A methionine on a short helix, with a phenylalanine and a glutamate nearby, gives this binding site its character: a greasy patch bordered by charges and serine hydroxyls. The target is a rhodanese-like domain-containing protein from Helicobacter mustelae, and the binder is a helical minibinder of 78 residues. Every structure here is computed, and calculation rather than experiment decides whether a change helps binding, harms it or leaves it alone.

Target: MQVKALSPSEFVFKISSLMVIDTRNRVSFLSRHIKDSLNLQNYNLILNILDKNKIFKPVCFVCFSSRNAKKAAYQFVSLNPSYQHAYTYYLESSIMELDGLVEFVEFHSTNDFSSTISPIPPPPYLCHLSNQTTESNRPH

Starting binder: NYTPKEQAQLRVSRMPWDLKKVMKAYGVSSKDRNKIFNIIGDMSDEDKQKLAKLFFDHIAKGLYAEMVEIAKKIIAAN

Co-folded model of the target and the binder:
């Protein structure tokens, strides 16, 4: 078994053939996560969970950082010698780099985390010469 | 109402998405964004919460260029 890094574009190309495992904390996962991904941090139990749910796809780890996703992939391989696929994957970027590239699920109706943060106004599109204003002057 | 601890957790969960958007809009490369998030990801929970508060306060004031400069200083310090 080998661990293989996926760039964001390679991940987008392969996503339908992967079981995505999100190793971020539960609060971050519930706030926003890749559609159909699992929030699992116990690497000993991942394979049993997949087998019980009849998931036969190779796994791909995603996390806050690529370094932590890589750690998760190597720990999974070392702990799961019965894993049947040639590769275990990880995203070689933060999960935030997939924004706009794959489908995410957001829990806006929860009264918890995303509803208490003000929406971010877009950055000014006038180049480095303009200051922030309260009035939107968006191109497009 | 959220407790201060819950507010800190909320900022840590939400701030990274906003930081990525701002950095990309200000021309920070994908290589540097990845480096920044690796460095932040290695911080203690306390330091992540402090940094998330700092970035959240900049977002609330519309200080996006200053936010990017802070992120660049994180790279330079590591």
């Amino acid at each position: 078994m080998q661990v293989k890094a996926l760039s964001p574009s390679e991940f987008v190309f392969k996503i339908s053939s992967l079981m995505v495992i999100d190793t971020r904390n539960r609060v971050s996962f519930l706030s926003r996560h890749i559609k159909d991904s699992l929030n699992l941090q116990n690497y000993n139990l991942i394979l049993n969970i997949l087998d019980k749910n009849k998931i036969f796809k190779p796994v791909c780890f995603v996390c806050f950082s690529s370094r932590n996703a890589k750690k998760a992939a190597y720990q999974f391989v070392s702990l799961n010698p019965s894993y049947q696929h040639a590769y275990t994957y990880y995203l070689e970027s933060s999960i935030m780099e997939l924004d706009g590239l794959v489908e995410f699920v957001e829990f806006h109706s929860t009264n918890d985390f995303s509803s208490t943060i003000s929406p971010i106004p877009p950055p000014p599109y006038l180049c480095h010469l303009s200051n922030q204003t309260t009035e939107s002057n968006r191109p497009h | 109402n959220y407790t201060p601890k819950e507010q800190a957790q909320l900022r840590v969960s939400r701030m990274p998405w906003d930081l990525k958007k701002v950095m990309k809009a200000y021309g920070v490369s994908s290589k540097d964004r990845n480096k920044i998030f690796n460095i932040i990801g290695d911080m203690s929970d306390e330091d992540k919460q402090k940094l998330a508060k700092l970035f959240f306060d900049h977002i609330a004031k519309g200080l996006y260029a200053e936010m990017v400069e802070i992120a660049k200083k994180i790279i330079a310090a590591n």

The binder's first helix sets P16, W17 and K20 against that methionine, target M96. Its second helix places F37 there too, and reaches target R67 with N38 and D42. All substitutions are in the binder, and each mutant is compared with the parent, the best design so far.

We begin with N38->D. This second-helix asparagine rests against target R67 and hydrogen-bonds to the S66 side chain and the backbone of S66 and R67. The mutant is more likely to bind, by the model, and becomes the parent. The aspartate keeps the bonds to the target backbone, though not the one to the S66 side chain, and a shift in pose lets binder N34 bond to the backbone of target S94. A carboxylate probably suits this spot because it accepts hydrogen bonds from backbone NH groups and lies near a positive arginine.

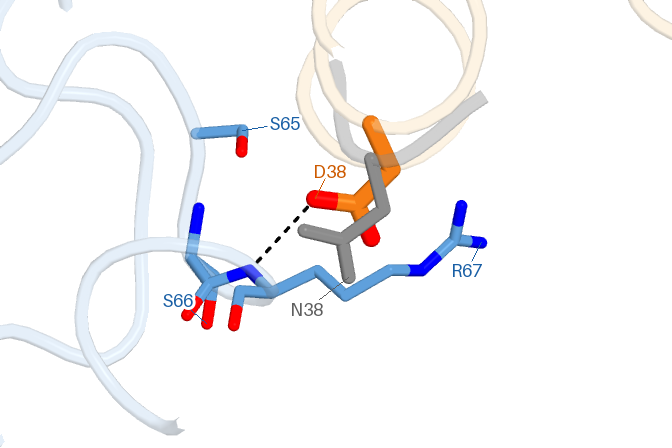
N38->D beside target S65, S66 and R67, with the old side chain gray, the new one orange and target residues blue. Throughout, dashed lines are the polar contacts of just the one model drawn; only those that persist from model to model count as bonds in the text.

W17->Q replaces the first-helix tryptophan that lies against target R32, I95, M96, D99 and F104. The calculation strongly disfavors it, and the binder can no longer be placed reliably. Glutamine is smaller and polar, so it presumably cannot cover the nonpolar surface that the indole buries.

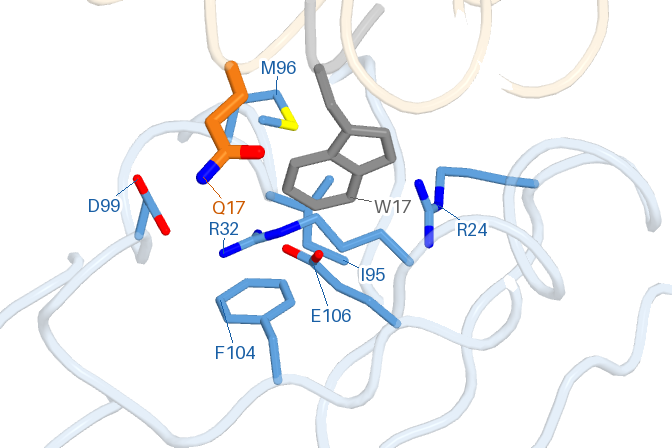
W17->Q among target R32, I95, M96, D99 and F104.

Next come R14->F, W17->V and Y26->F, all in the first helix. R14 only grazes target S31 and S114, W17 occupies its pocket, and Y26 has no lasting partner. The mutant scores far below the parent, with no dependable pose. Loss of the tryptophan is the likeliest cause, which would mean that a small hydrophobic side chain is not enough, but the companion substitutions leave this uncertain.

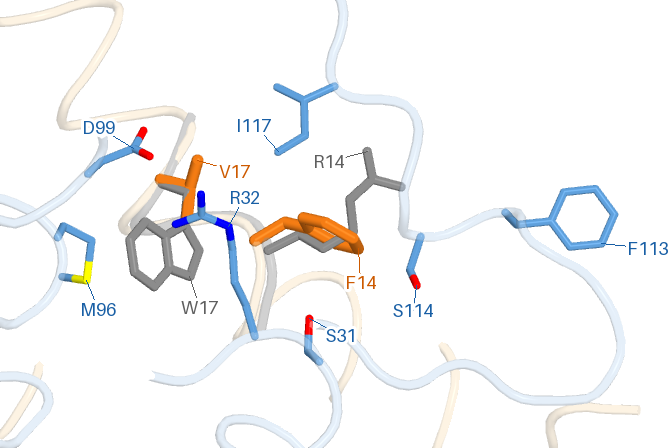
W17->V and R14->F, overlaid on the parent's pose, near target S31, R32, M96 and S114.

F37->I, D42->T and Y64->E are made together. F37 touches target F64, S94 and M96, D42 forms a salt bridge with target R67, and the binder's Y64, in its fourth helix, brushes target P121. The combination is predicted to be severely deleterious, and its placement is uncertain. An aromatic contact and a charge pair disappear at once, and either could matter. Isoleucine and threonine are also beta-branched, a shape that helices tend to accommodate less well.

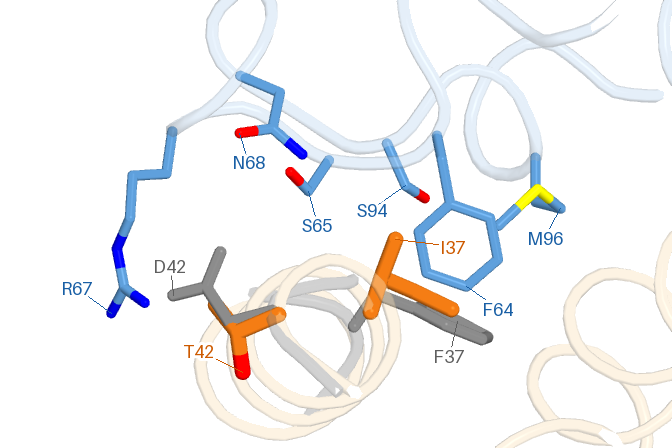
F37->I and D42->T, overlaid on the parent's pose, near target F64, R67, S94 and M96.

Consider Y2->Q, Y26->V and D42->Y. Y2, in the binder's N-terminal loop, leans on target F113, Y26 makes no stable contact, and D42 pairs with target R67. This mutant is far inferior by the score, and the model settles on no trustworthy complex. Binder W17 and F37 are both intact, so suspicion falls on the missing salt bridge, although the loss of either tyrosine may contribute.

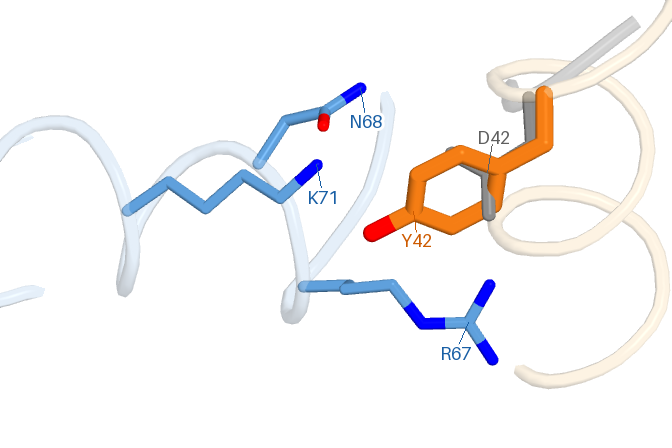
D42->Y, overlaid on the parent's pose, beside target R67, N68 and K71.

W17->Q returns with R33->K and F37->T. W17 and F37 both touch target M96, while R33, in the second helix, forms a salt bridge with target E97. By the model, the mutant is much less likely to bind, and it has no well-defined pose. The glutamine alone is enough to produce such a result, so we learn little about the other positions.

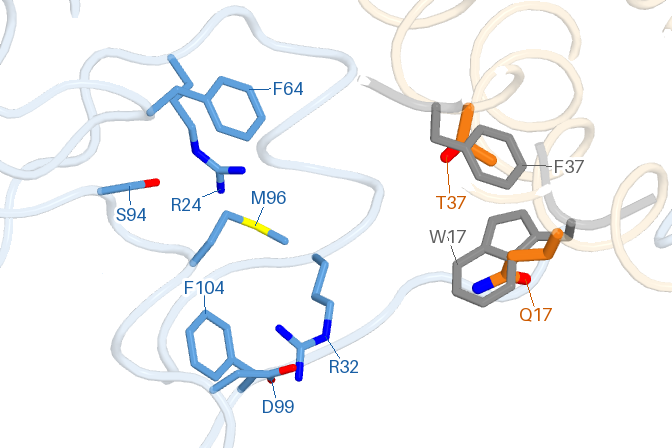
W17->Q and F37->T around target R32, F64, M96 and F104.

Now take Y2->L, K20->M and I40->F. Y2 touches target F113, K20 lies along target M96 and E97, and I40 meets target F64. The set is predicted to be neutral, and the parent stays. M20 and F40 keep their predecessors' partners, while L2 has none. As the pose shifts, binder K24 gains a salt bridge to target E97, but binder F37 leaves target F64 and S94. Gains and losses may cancel, and neither the tyrosine at 2 nor the charge at 20 appears essential.

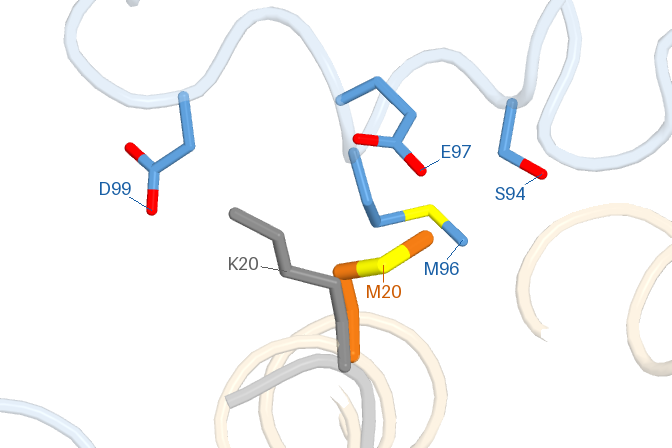
K20->M next to target M96 and E97.

Another mutant carries S13->D, W17->N and Y64->I. S13 sits against target V27 and S28, W17 is in its pocket, and binder Y64 just reaches target P121. It falls far below the parent in score and cannot be docked with confidence. Asparagine probably leaves the tryptophan's pocket unfilled, as glutamine would; any further cost of a charge at 13 cannot be separated out.

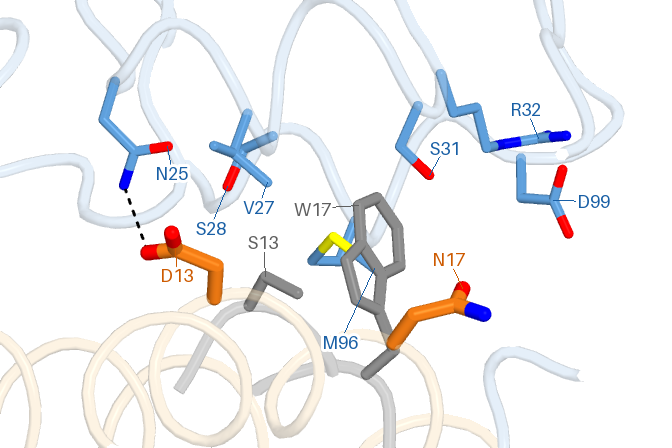
W17->N and S13->D near target V27, S28, R32 and M96.

D18->R, K20->Q and K24->E rearrange the charges along the first helix. D18 skims target I117, K20 contacts target M96 and E97, and K24 has no regular partner. The calculation has no real preference, so the parent is retained. R18 reaches target T116, and Q20 stays against target M96 while hydrogen-bonding to E97. Binder E24, however, comes close to the like charge of target E97, which may offset the new contacts.

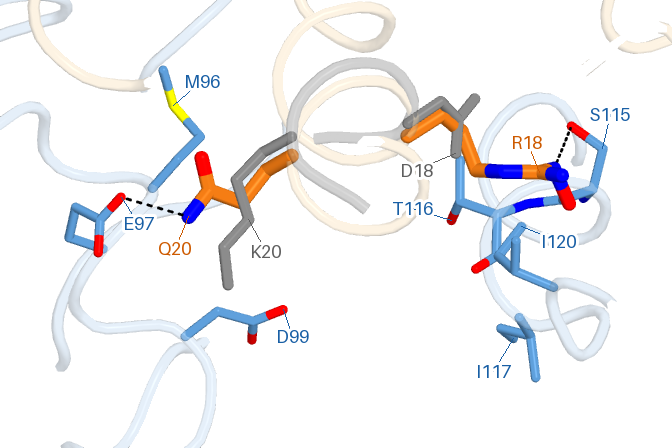
K20->Q and D18->R near target M96, E97, T116 and I117.

Y26->F is then combined with F37->M and D42->A. Y26 is largely free of the target, F37 lies on the patch around target F64 and M96, and D42 pairs with target R67. The predicted effect is strongly deleterious, with no credible binding mode. Methionine and alanine both suit helices, which points toward the lost ring or the lost charge as the cause, without distinguishing between them.

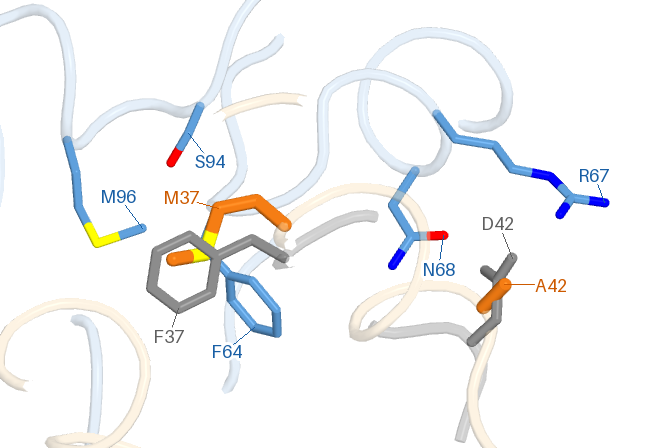
F37->M and D42->A, overlaid on the parent's pose, near target F64, R67 and M96.

K20->H is tested alone, replacing the lysine that runs along target M96 and E97. The mutant scores level with the parent and is not kept. Histidine preserves both contacts and adds a hydrogen bond to the backbone of target M96, while binder W17 loses touch with target D99. Position 20 seems to accept varied side chains that can lie over this surface.

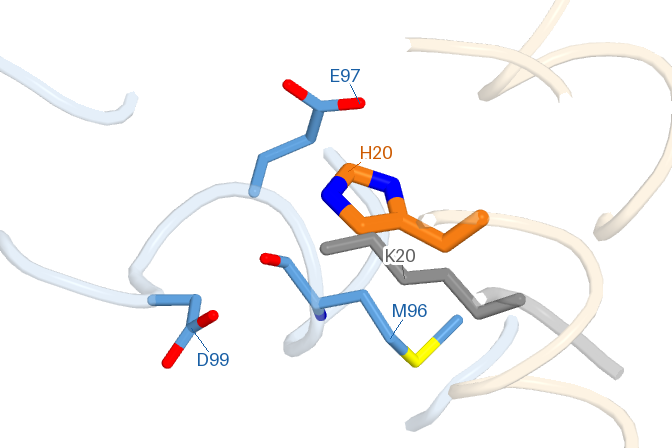
K20->H beside target M96, E97 and D99.

R14->K shortens a side chain that is only loosely associated with target S31 and S114. By the model, binding is about as likely as before, and the parent stands. The lysine settles against target S115, and binder Q9 moves onto target V27. A swap that conserves charge at such a light contact probably has little to disturb.

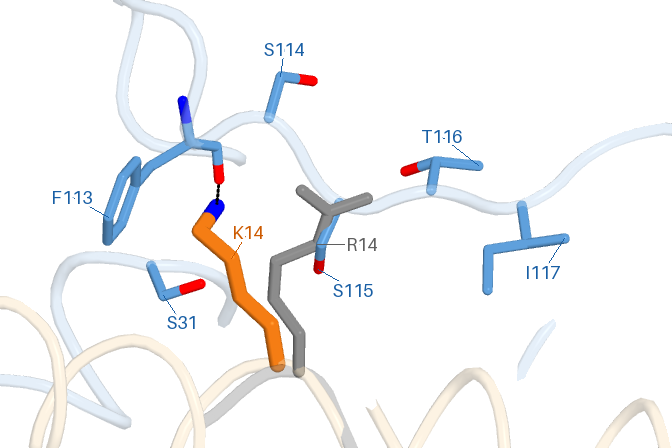
R14->K near target S31, S114 and S115.

Q9->E, K20->H and G41->A span the first two helices. Q9 grazes target V27, K20 rests on target M96 and E97, and G41 lies just within reach of target F64 and N68. The calculation favors this mutant, and all three substitutions pass into the new parent. H20 bonds to the backbone of target M96, while E9 and A41 touch the target only lightly. In the adjusted pose, binder N34 and D38 gain hydrogen bonds to target S94 and S65 respectively, and binder I40 leaves target F64.

Since K20->H is neutral alone, the gain presumably needs at least one of the others. Alanine may steady the second helix better than glycine does, but nothing isolates that effect.

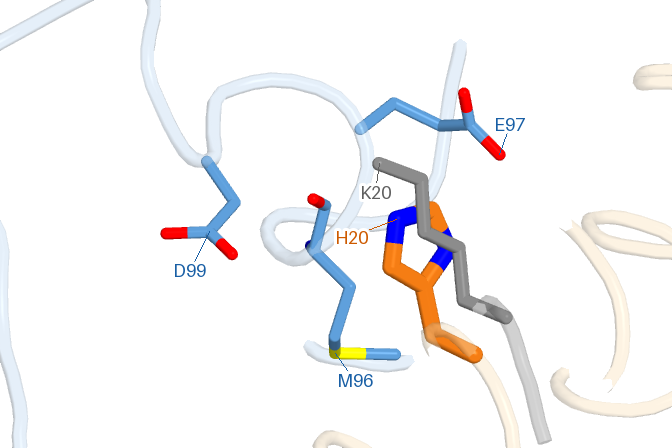
K20->H in the combined mutant, beside target M96, E97 and D99.

D38->R reverses the charge of the residue that now hydrogen-bonds to target S65 and the backbone of S66 and R67. The mutant is markedly inferior by the score. Arginine still touches target R67, but all of those hydrogen bonds are gone. Together with the asparagine and aspartate results, this suggests that the spot suits a short hydrogen-bond acceptor, preferably a negative one.

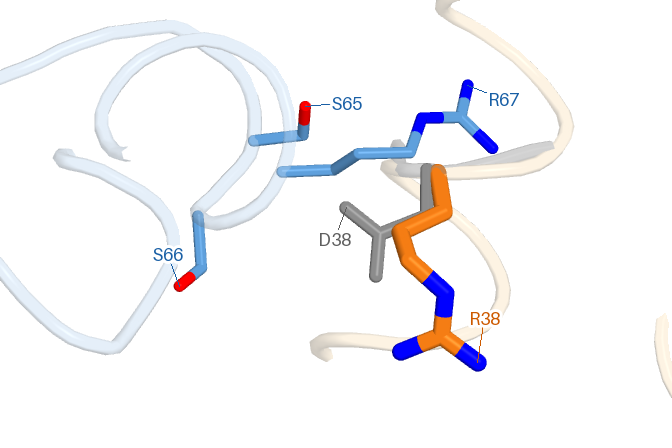
D38->R against target S65, S66 and R67.

With Y2->F, R11->M and D18->N we move to the periphery. Y2 now rests on target S109, R11 has no consistent contact, and D18 brushes target I117. The mutant scores below the parent. F2 loosens its hold on target S109, M11 finds no partner, and N18 skims target S118, P119 and I120. Farther away, binder D38 loses its bonds to target S65 and the S66 backbone. That may account for the decline, though the local contacts do not explain how it arises.

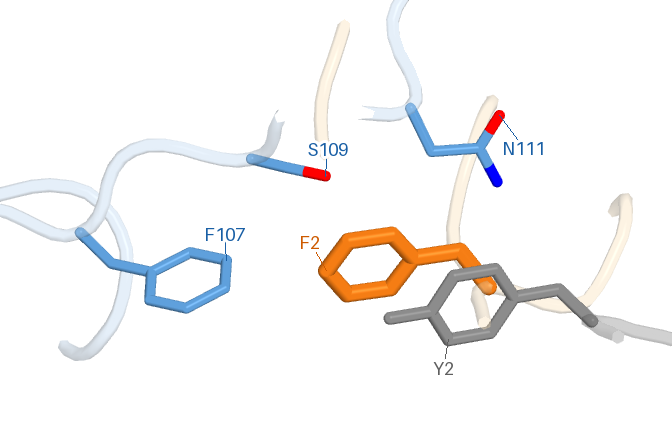
Y2->F near target F107, S109 and N111.

R14->W replaces an arginine that, in this parent, hydrogen-bonds to target S31. The substitution is predicted to be neutral and is not carried forward. The indole lies against target S31, R32 and I117, and binder S13 takes over the bonding to S31. Extra contact at this edge of the site apparently brings no net benefit.

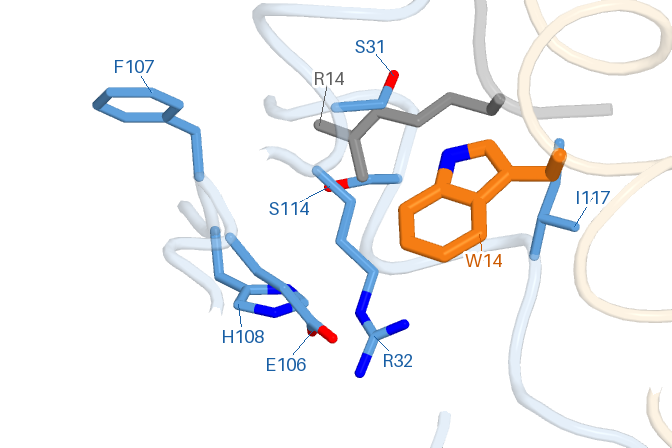
R14->W among target S31, R32 and I117.

H20->L, F37->W and D42->E each enlarge or reshape a contact residue. H20 touches target E97 and bonds to the M96 backbone, F37 rests on target M96, and D42 pairs with target R67. This mutant is less likely to bind, by the model. L20 gives up the backbone bond, E42 keeps the salt bridge, and W37 spreads over target F64, S94, M96 and E97, hydrogen-bonding to E97. Meanwhile binder W17 loses target I95, and binder N34 and D38 lose their bonds to target S94 and S65. The larger ring may push its neighbors out of register, but the other substitutions could share the blame.

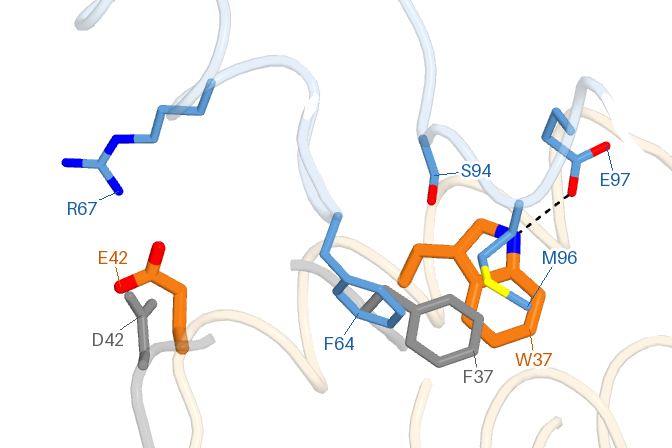
F37->W and D42->E near target F64, R67, M96 and E97.

R14->V, P16->L and Y26->F all fall in the first helix. R14 bonds to target S31, P16 sits against target F64 and M96, and Y26 grazes target P121. The mutant and the parent score about equally, so the parent remains. L16 keeps the proline's partners, while V14 and F26 make only glancing contacts. The pose shifts, giving binder E6 a salt bridge to target R26 but separating binder W17 from target I95. The tolerance of Y26->F here suggests that it is not the main problem in the earlier mutants that contain it.

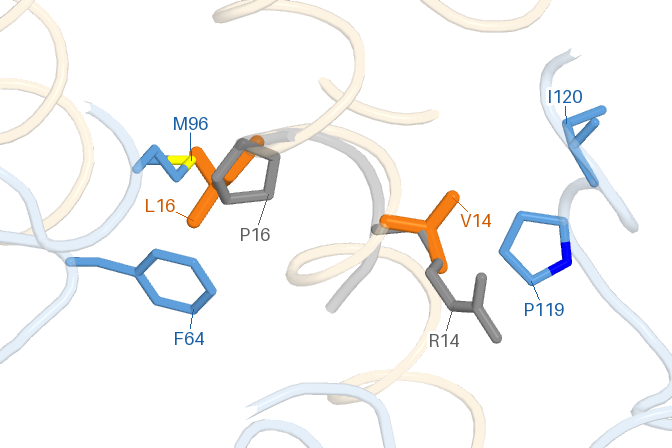
R14->V and P16->L, with the parent overlaid on the new pose, near target F64, M96 and I120.

The best design overall carries Q9->E, K20->H, N38->D and G41->A. It scores far above the starting binder, and its interface is predicted with confidence.

Final binder: NYTPKEQAELRVSRMPWDLHKVMKAYGVSSKDRNKIFDIIADMSDEDKQKLAKLFFDHIAKGLYAEMVEIAKKIIAAN

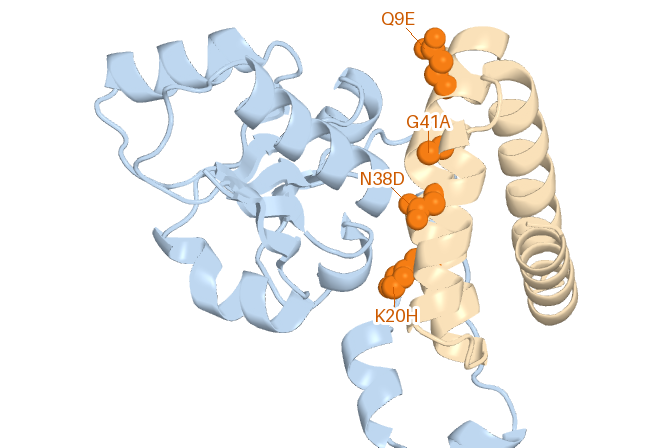
The final complex, with the target pale blue, the binder pale orange and the side chains that differ from the start as orange spheres.

The predictions favor a binder that covers the nonpolar patch around target M96 and anchors itself at target S65 to R67. The clearest preferences are tryptophan at binder position 17, in the pocket bounded by target R32, F64, I95, M96 and F104, and aspartate at 38, accepting hydrogen bonds beside target R67. Phenylalanine at 37 and an acid at 42 also appear worth keeping, although they are only ever changed in combination. Binder R33 and N34 add polar contacts to target E97 and S94, and alanine at 41 belongs to a favored set.

Binder positions 14 and 20 accept varied chemistry, and 16 accepts leucine as well as proline. The calculations argue against a smaller or polar residue at 17, arginine at 38 and, less certainly, removal of the negative charge at 42. They also give little reward for added bulk, especially when it comes with the loss of hydrogen bonds from the second helix.